Biochemist: The target is a bacterial DNA-binding transcriptional regulator: MNNYRTKKLKRLATALLIAKDETQMLNFLRDLCTLEELEELGSRFQVVELLAAGKSYREIAKLAKVSTTTITRISHWLVHGEGGYRAVLSKLKKSKKSAK

The starting nanobody, numbered sequentially like the target, is: EVQLVESGGGVVQPGRSLRLSCAASGFSIVFSEMHWVRQAPGKGLEWIGNIDFDGEINYNPSLKSLVTISRDDSTNTLYLQMNSLRAEDTAIYYCARELLTFDDNGYVYGIIVYWGKGTLVTVSS

In silico complex, binder last:
Amino acid sequence: MNNYRTKKLKRLATALLIAKDETQMLNFLRDLCTLEELEELGSRFQVVELLAAGKSYREIAKLAKVSTTTITRISHWLVHGEGGYRAVLSKLKKSKKSAK
Amino acid sequence: EVQLVESGGGVVQPGRSLRLSCAASGFSIVFSEMHWVRQAPGKGLEWIGNIDFDGEINYNPSLKSLVTISRDDSTNTLYLQMNSLRAEDTAIYYCARELLTFDDNGYVYGIIVYWGKGTLVTVSS
Repeated sequence: MNNYRTKKLKRLATALLIAKDETQMLNFLRDLCTLEELEELGSRFQVVELLAAGKSYREIAKLAKVSTTTITRISHWLVHGEGGYRAVLSKLKKSKKSAK
Repeated sequence: EVQLVESGGGVVQPGRSLRLSCAASGFSIVFSEMHWVRQAPGKGLEWIGNIDFDGEINYNPSLKSLVTISRDDSTNTLYLQMNSLRAEDTAIYYCARELLTFDDNGYVYGIIVYWGKGTLVTVSS
């Protein structure tokens, strides 16, 4: 497998870490991505959320408007990938909201 | 269909060790936070501990020295190792699956939704 962690991707990752809040992150993502790319990324993460919520592949396909093949690939990465999805899910659960 | 099947219970002498298993089916165990909970005769539920999405393990402080939770992703199985068992450890032991809820207001919280039928551990001379 080729080493995907190239110098240019590492610099992009560093830039993504600069955003201080959701608004700054959304502004950067909008400048960086086409609207189609944003929709695709949003749908991929929605699949992760729905898997964590215990939804079936059939339900996820309807809700996120993706194929079951896409869900299978995301599910594979959730289990066997770099651990990025799992780390994000864990941190989202641990974050606080003022109205809790 | 989601199922959680506990096994490894039985009668054991005080001071001995026992390992319980929870075989999960219908989902991958890494998609959820998993819990061990027990109920002694005539008592309420007692939380033993969990393993979160990141693999971090948390224990009930009163039981931390007696138990070890682990997970085998390849066999989709959760484990509870119990050591130096005492009569007060007699209980039905359950594994449980916590699901995340993502509400419209941006809150993320967990709810235990699925429980196994439990496995009985009896610590007796």

Structural biologist: All structures and binding effects here are predictions, so experiments might show something different.

Biochemist: Tell me whether F31I with Y107L leaves the nanobody binding better or worse than the starting design.

Structural biologist: Better, according to the predictions, so this becomes the baseline. In CDR1, Phe31 lies against the target's Leu51, Ser75, Leu78 and Val79, while Ile31 keeps only Leu78. In CDR3, position 107 leaves target Lys100 for Lys93 and Lys96, adding a backbone hydrogen bond to the latter. Nanobody Ser28, Val30 and Phe53 gain contacts while Val108 loses them. The loops may settle better overall, but neither substitution can be credited alone.

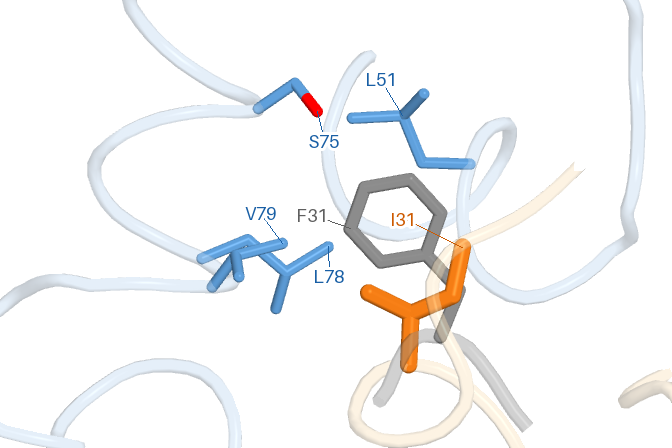
F31I, with the old side chain gray, the new one orange, and target Leu51, Ser75, Leu78 and Val79 blue. In every panel, a dashed line is a polar contact in that particular model; a bond that most other predictions lack is treated as absent in the text.

Biochemist: Does the E56R variant lose or gain affinity relative to the baseline?

Structural biologist: It loses predicted affinity and is set aside. Glu56 in CDR2 forms a salt bridge with target Lys94, whereas arginine finds no lasting partner. The likely cost is replacing an attraction to that lysine with a like charge.

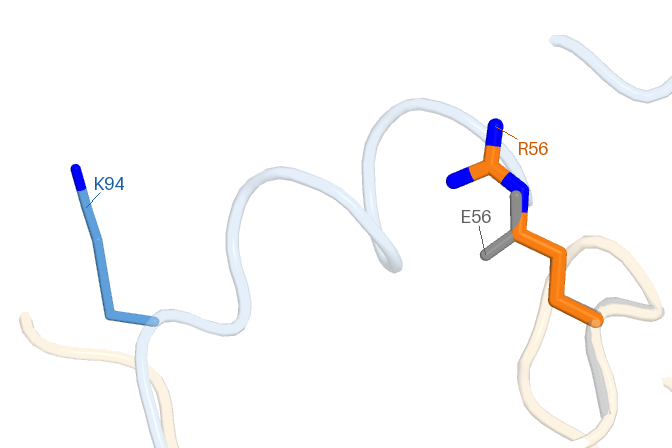
E56R beside target Lys94.

Biochemist: Can E33Y with D52W be regarded as beneficial for engaging the target?

Structural biologist: No, the pair is predicted to be strongly detrimental. Glu33 in CDR1 and Asp52 in CDR2 form salt bridges with target Lys93 and Lys94, respectively. The aromatic replacements still rest against those lysines but carry no charge, which suggests that packing is a poor substitute for charge pairing here. Both acids stay.

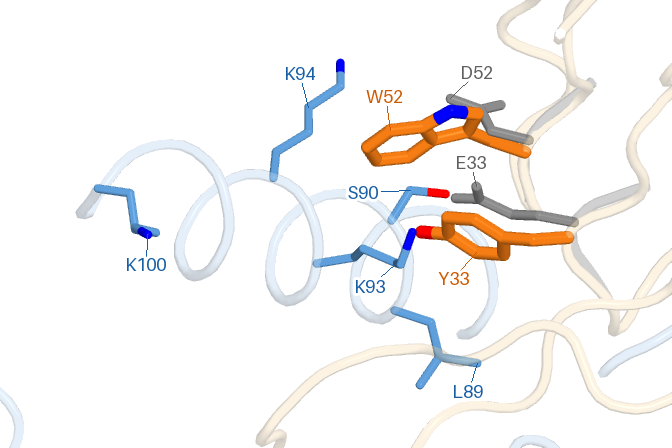
D52W and E33Y near target Ser90, Lys93 and Lys94.

Biochemist: Does F53L leave the nanobody binding better or worse than the baseline?

Structural biologist: Better in the predictions, and it is carried forward. Phe53 in CDR2 touches the target's Arg86, Leu89 and Ser90, with a backbone hydrogen bond to Arg86. Leucine keeps only Leu89 and Ser90. A smaller hydrophobic side chain may sit more comfortably against this helix, though the contacts alone don't explain the gain.

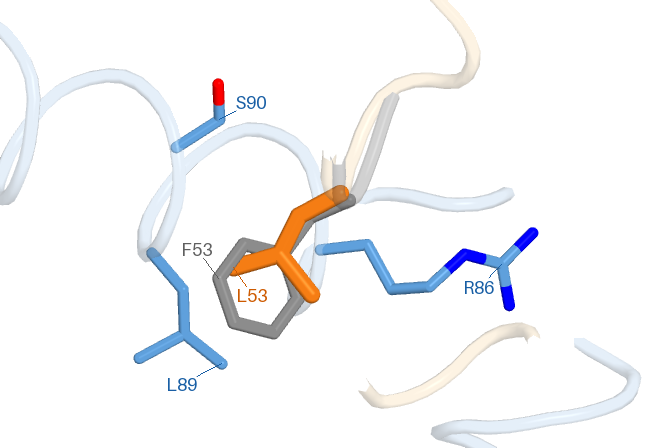
F53L with target Arg86, Leu89 and Ser90.

Biochemist: Is affinity lost or gained with E33F, D52W, L100R and F102K together?

Structural biologist: Predicted affinity falls sharply, so the baseline stands. The nanobody gives up acids that pair with target Lys93 and Lys94, while CDR3's Leu100 and Phe102, both touching target Leu89, become positively charged. That probably suits a lysine-rich helix badly, but the variant cannot be placed reliably, so its contacts are unknown.

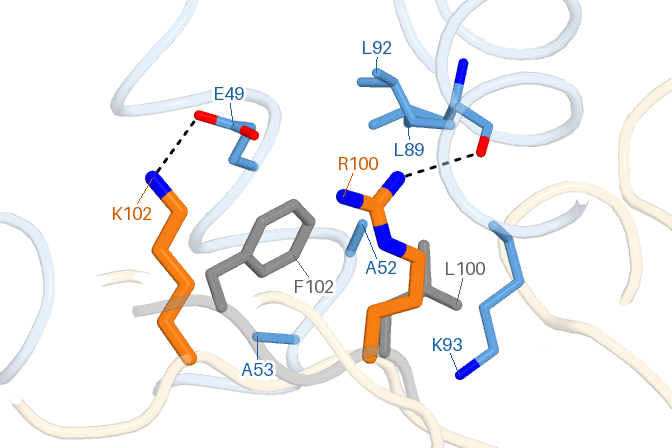
L100R and F102K near target Glu49, Ala52, Leu89 and Lys93.

Biochemist: Is the combination of V30Y, D54Y, F102A and G110N beneficial?

Structural biologist: No, it is modelled as highly detrimental and is dropped. In the baseline, Val30 meets target Val79 and Arg86, Asp54 bonds with target Ser90 and Lys94, Phe102 covers target Glu49, Ala53 and Leu89, and Gly110 grazes target Lys93. No dependable arrangement emerges for the variant, so the effects of added bulk, lost charge and the missing ring cannot be separated.

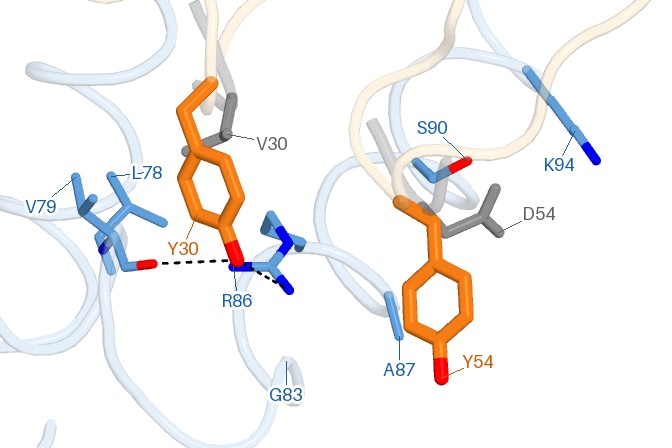
D54Y and V30Y near target Val79, Arg86, Ser90 and Lys94.

Biochemist: Tell me whether N58E, L100Y, L107Y and Y109G leave the nanobody binding the target better or worse than the baseline.

Structural biologist: Predicted binding is better, and all four enter the baseline. Where Asn58 in CDR2 has no steady partner, Glu58 forms a salt bridge with target Lys97. Tyr100 keeps leucine's packing and its backbone hydrogen bond with target Ala52, and adds a hydrogen bond to the backbone of target Leu89.

Tyr107 lies along target Leu92, Lys93 and Lys96, without leucine's backbone bond to Lys96. Position 109 makes no lasting contact either way. The new polar interactions plausibly help, though this round isolates none of them.

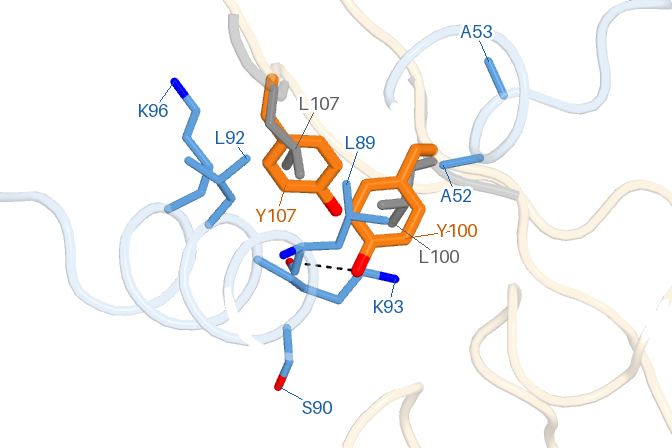
L100Y and L107Y with target Ala52, Leu89, Leu92, Lys93 and Lys96.

Biochemist: Does the variant with E98G and L99I lose or gain affinity?

Structural biologist: It loses a great deal of computed affinity and is not kept. In CDR3, glycine removes Glu98's salt bridge with target Lys93. Leu99 touches target Ala53 and Gly54, while isoleucine reaches only Ala53. The missing charge is a plausible cause, but altered packing or a more flexible loop could contribute.

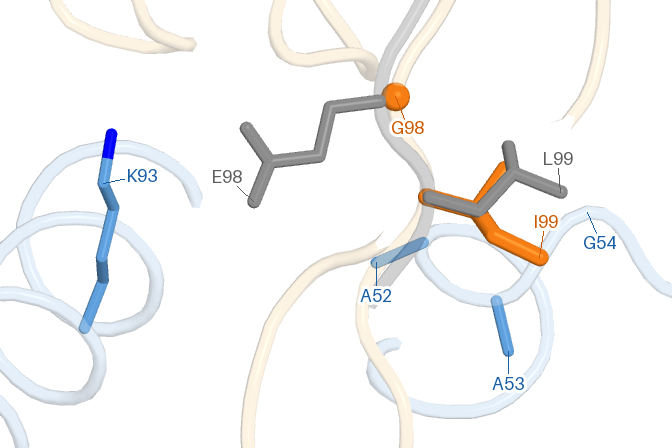
L99I and E98G near target Ala53, Gly54 and Lys93.

Biochemist: Can S28I with I31V be considered beneficial?

Structural biologist: No, it is predicted to be detrimental, so CDR1 stays as it is. Position 28 still touches target Val79, and position 31 still touches target Leu78. Shorter valine might fill its space less well, but these unchanged partners leave the loss unexplained.

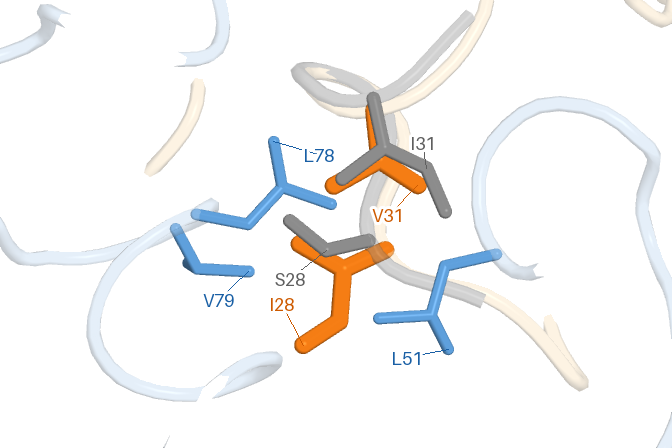
I31V and S28I beside target Leu51, Leu78 and Val79.

Biochemist: Does the nanobody bind better or worse with V30Q, E33Y, D52Y and Y107D?

Structural biologist: Worse, by prediction, and the baseline holds. The tyrosines at 33 and 52 preserve contact but forfeit salt bridges with target Lys93 and Lys94. Gln30 trades packing for a hydrogen bond to target Val79's backbone, and Asp107 trades packing for a salt bridge with target Lys96. These and other new polar contacts apparently fail to repay what is lost.

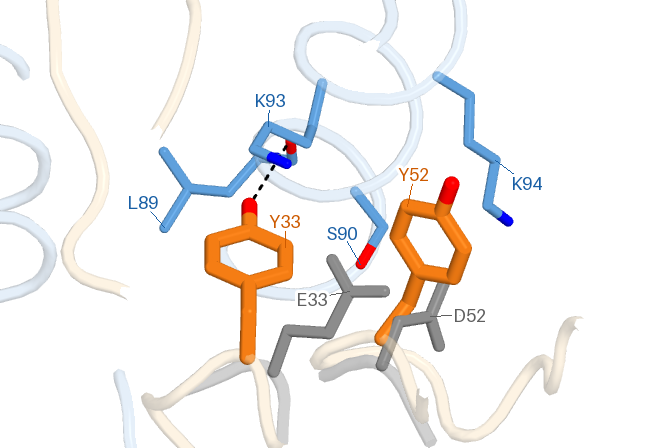
D52Y and E33Y with target Leu89, Ser90, Lys93 and Lys94.

Biochemist: Does Y100R alone lose or gain affinity?

Structural biologist: It loses modelled affinity, so tyrosine stays. Arginine keeps the same packing and the hydrogen bonds to target Ala52 and Leu89, but the salt bridge between nanobody Glu98 and target Lys93 disappears. A positive charge next to that lysine may disturb its pairing.

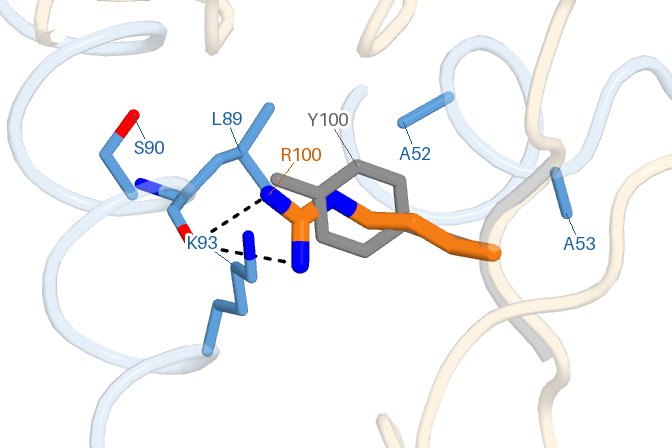
Y100R among target Ala52, Leu89 and Lys93.

Biochemist: Do L53F, D54R, L99D and Y107L together benefit engagement?

Structural biologist: No, they are expected to harm it greatly, and none is retained. The baseline has Leu53 on target Arg86 and Leu89, Asp54 on target Ala87, Leu99 on target Ala53 and Gly54, and Tyr107 along the lysine-rich helix. The variant's placement is too uncertain to read contacts from. Arginine near a basic surface and aspartate at a packing position are both suspects.

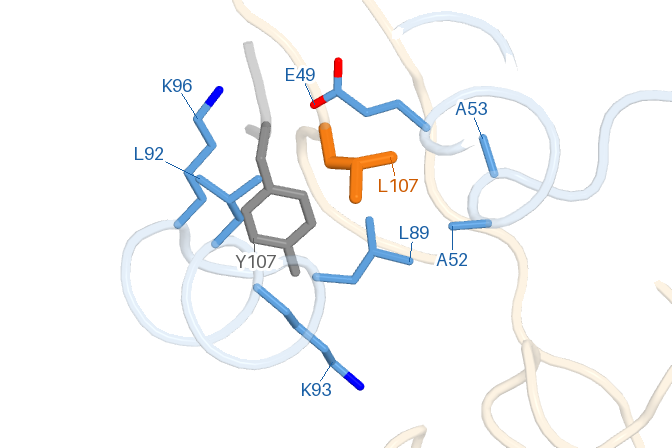
Y107L near target Leu92, Lys93 and Lys96.

Biochemist: Tell me whether L53F, E58N, Y100L and I111Q leave the nanobody binding better or worse.

Structural biologist: Far worse in the predictions, so the baseline is unchanged. Asn58 loses the salt bridge with target Lys97, and Leu100 loses both packing and hydrogen bonding with target Leu89. Phe53 regains a backbone bond to target Arg86, while position 111 in CDR3 has no steady contact before or after. Undoing three accepted substitutions probably matters, though an indirect effect of Gln111 is possible.

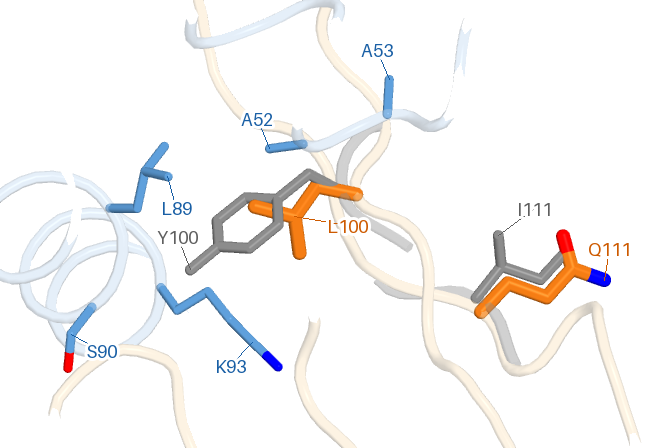
Y100L and I111Q with target Ala52, Leu89 and Lys93.

Biochemist: Does the D54A variant gain or lose affinity?

Structural biologist: Neither; predicted affinity is about equal, and Asp54 stays. In this baseline, the CDR2 aspartate simply rests against target Ala87, while alanine only brushes target Arg86 and Ser90. This particular acid seems to contribute little.

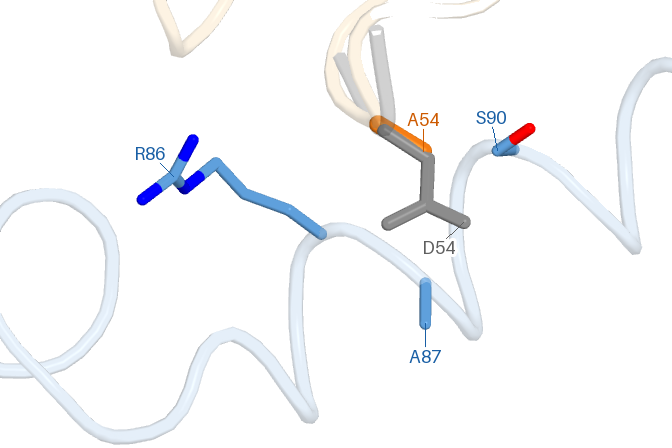
D54A beside target Arg86, Ala87 and Ser90.

Biochemist: Can F102Y with Y107G be regarded as beneficial?

Structural biologist: No, the computed effect is detrimental, and both are discarded. Tyr102 meets target Glu49 as phenylalanine does, but Gly107 gives up the ring's packing against target Leu92, Lys93 and Lys96. Nanobody Glu58 also loses its bridge to target Lys97. Removing the ring is a plausible cause, although the substitutions are not tested separately.

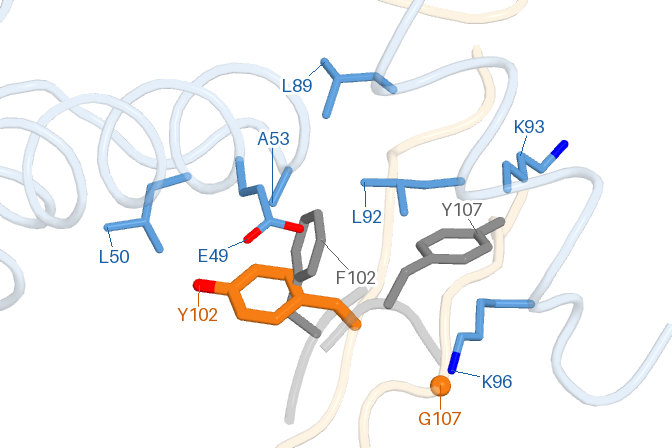
Y107G and F102Y near target Glu49, Leu92, Lys93 and Lys96.

Biochemist: Does Y100L by itself leave the nanobody binding better or worse?

Structural biologist: Worse, as modelled, so Tyr100 remains. Leucine keeps the backbone bond with target Ala52 and the same packing partners, but cannot donate a side-chain hydrogen bond to target Leu89's backbone. That bond probably helps, though arginine makes it too and still fares worse, suggesting that an uncharged aromatic donor suits the site.

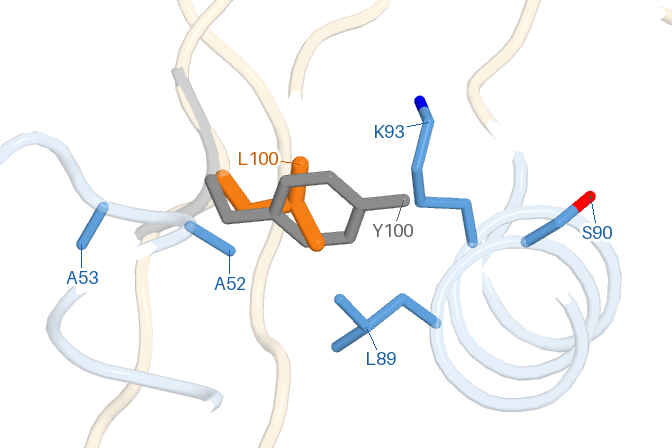
Y100L among target Ala52, Leu89 and Lys93.

Biochemist: Which design comes out best overall?

Structural biologist: The baseline from round seven, which differs from the start by F31I, F53L, N58E, L100Y and Y109G, with position 107 back at tyrosine. It is predicted to bind far better than the start, with moderate confidence in the interface. Its sequence is: EVQLVESGGGVVQPGRSLRLSCAASGFSIVISEMHWVRQAPGKGLEWIGNIDLDGEIEYNPSLKSLVTISRDDSTNTLYLQMNSLRAEDTAIYYCARELYTFDDNGYVGGIIVYWGKGTLVTVSS

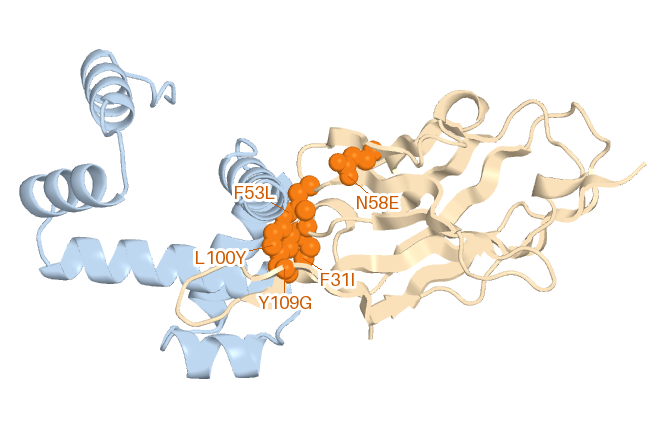
The final complex, with the target pale blue, the nanobody pale orange and side chains differing from the start as orange spheres.

Biochemist: What does this target want from a binder?

Structural biologist: The predictions favor acids facing its lysine-rich helix: nanobody Glu33 and Glu98 for target Lys93, Asp52 and Glu56 for target Lys94, and Glu58 for target Lys97. They also favor tyrosine at 100, hydrogen bonded to the backbones of target Ala52 and Leu89, and leucine over phenylalanine at 53.

Around these, nanobody Val30, Ile31, Leu99, Phe102 and Tyr107 supply hydrophobic and aromatic packing, although their support comes only from combined substitutions. Position 54 tolerates alanine. The predictions argue against positive charge at 56 or 100, aromatics in place of the acids at 33 and 52, and, less directly, glycine at 98 or 107.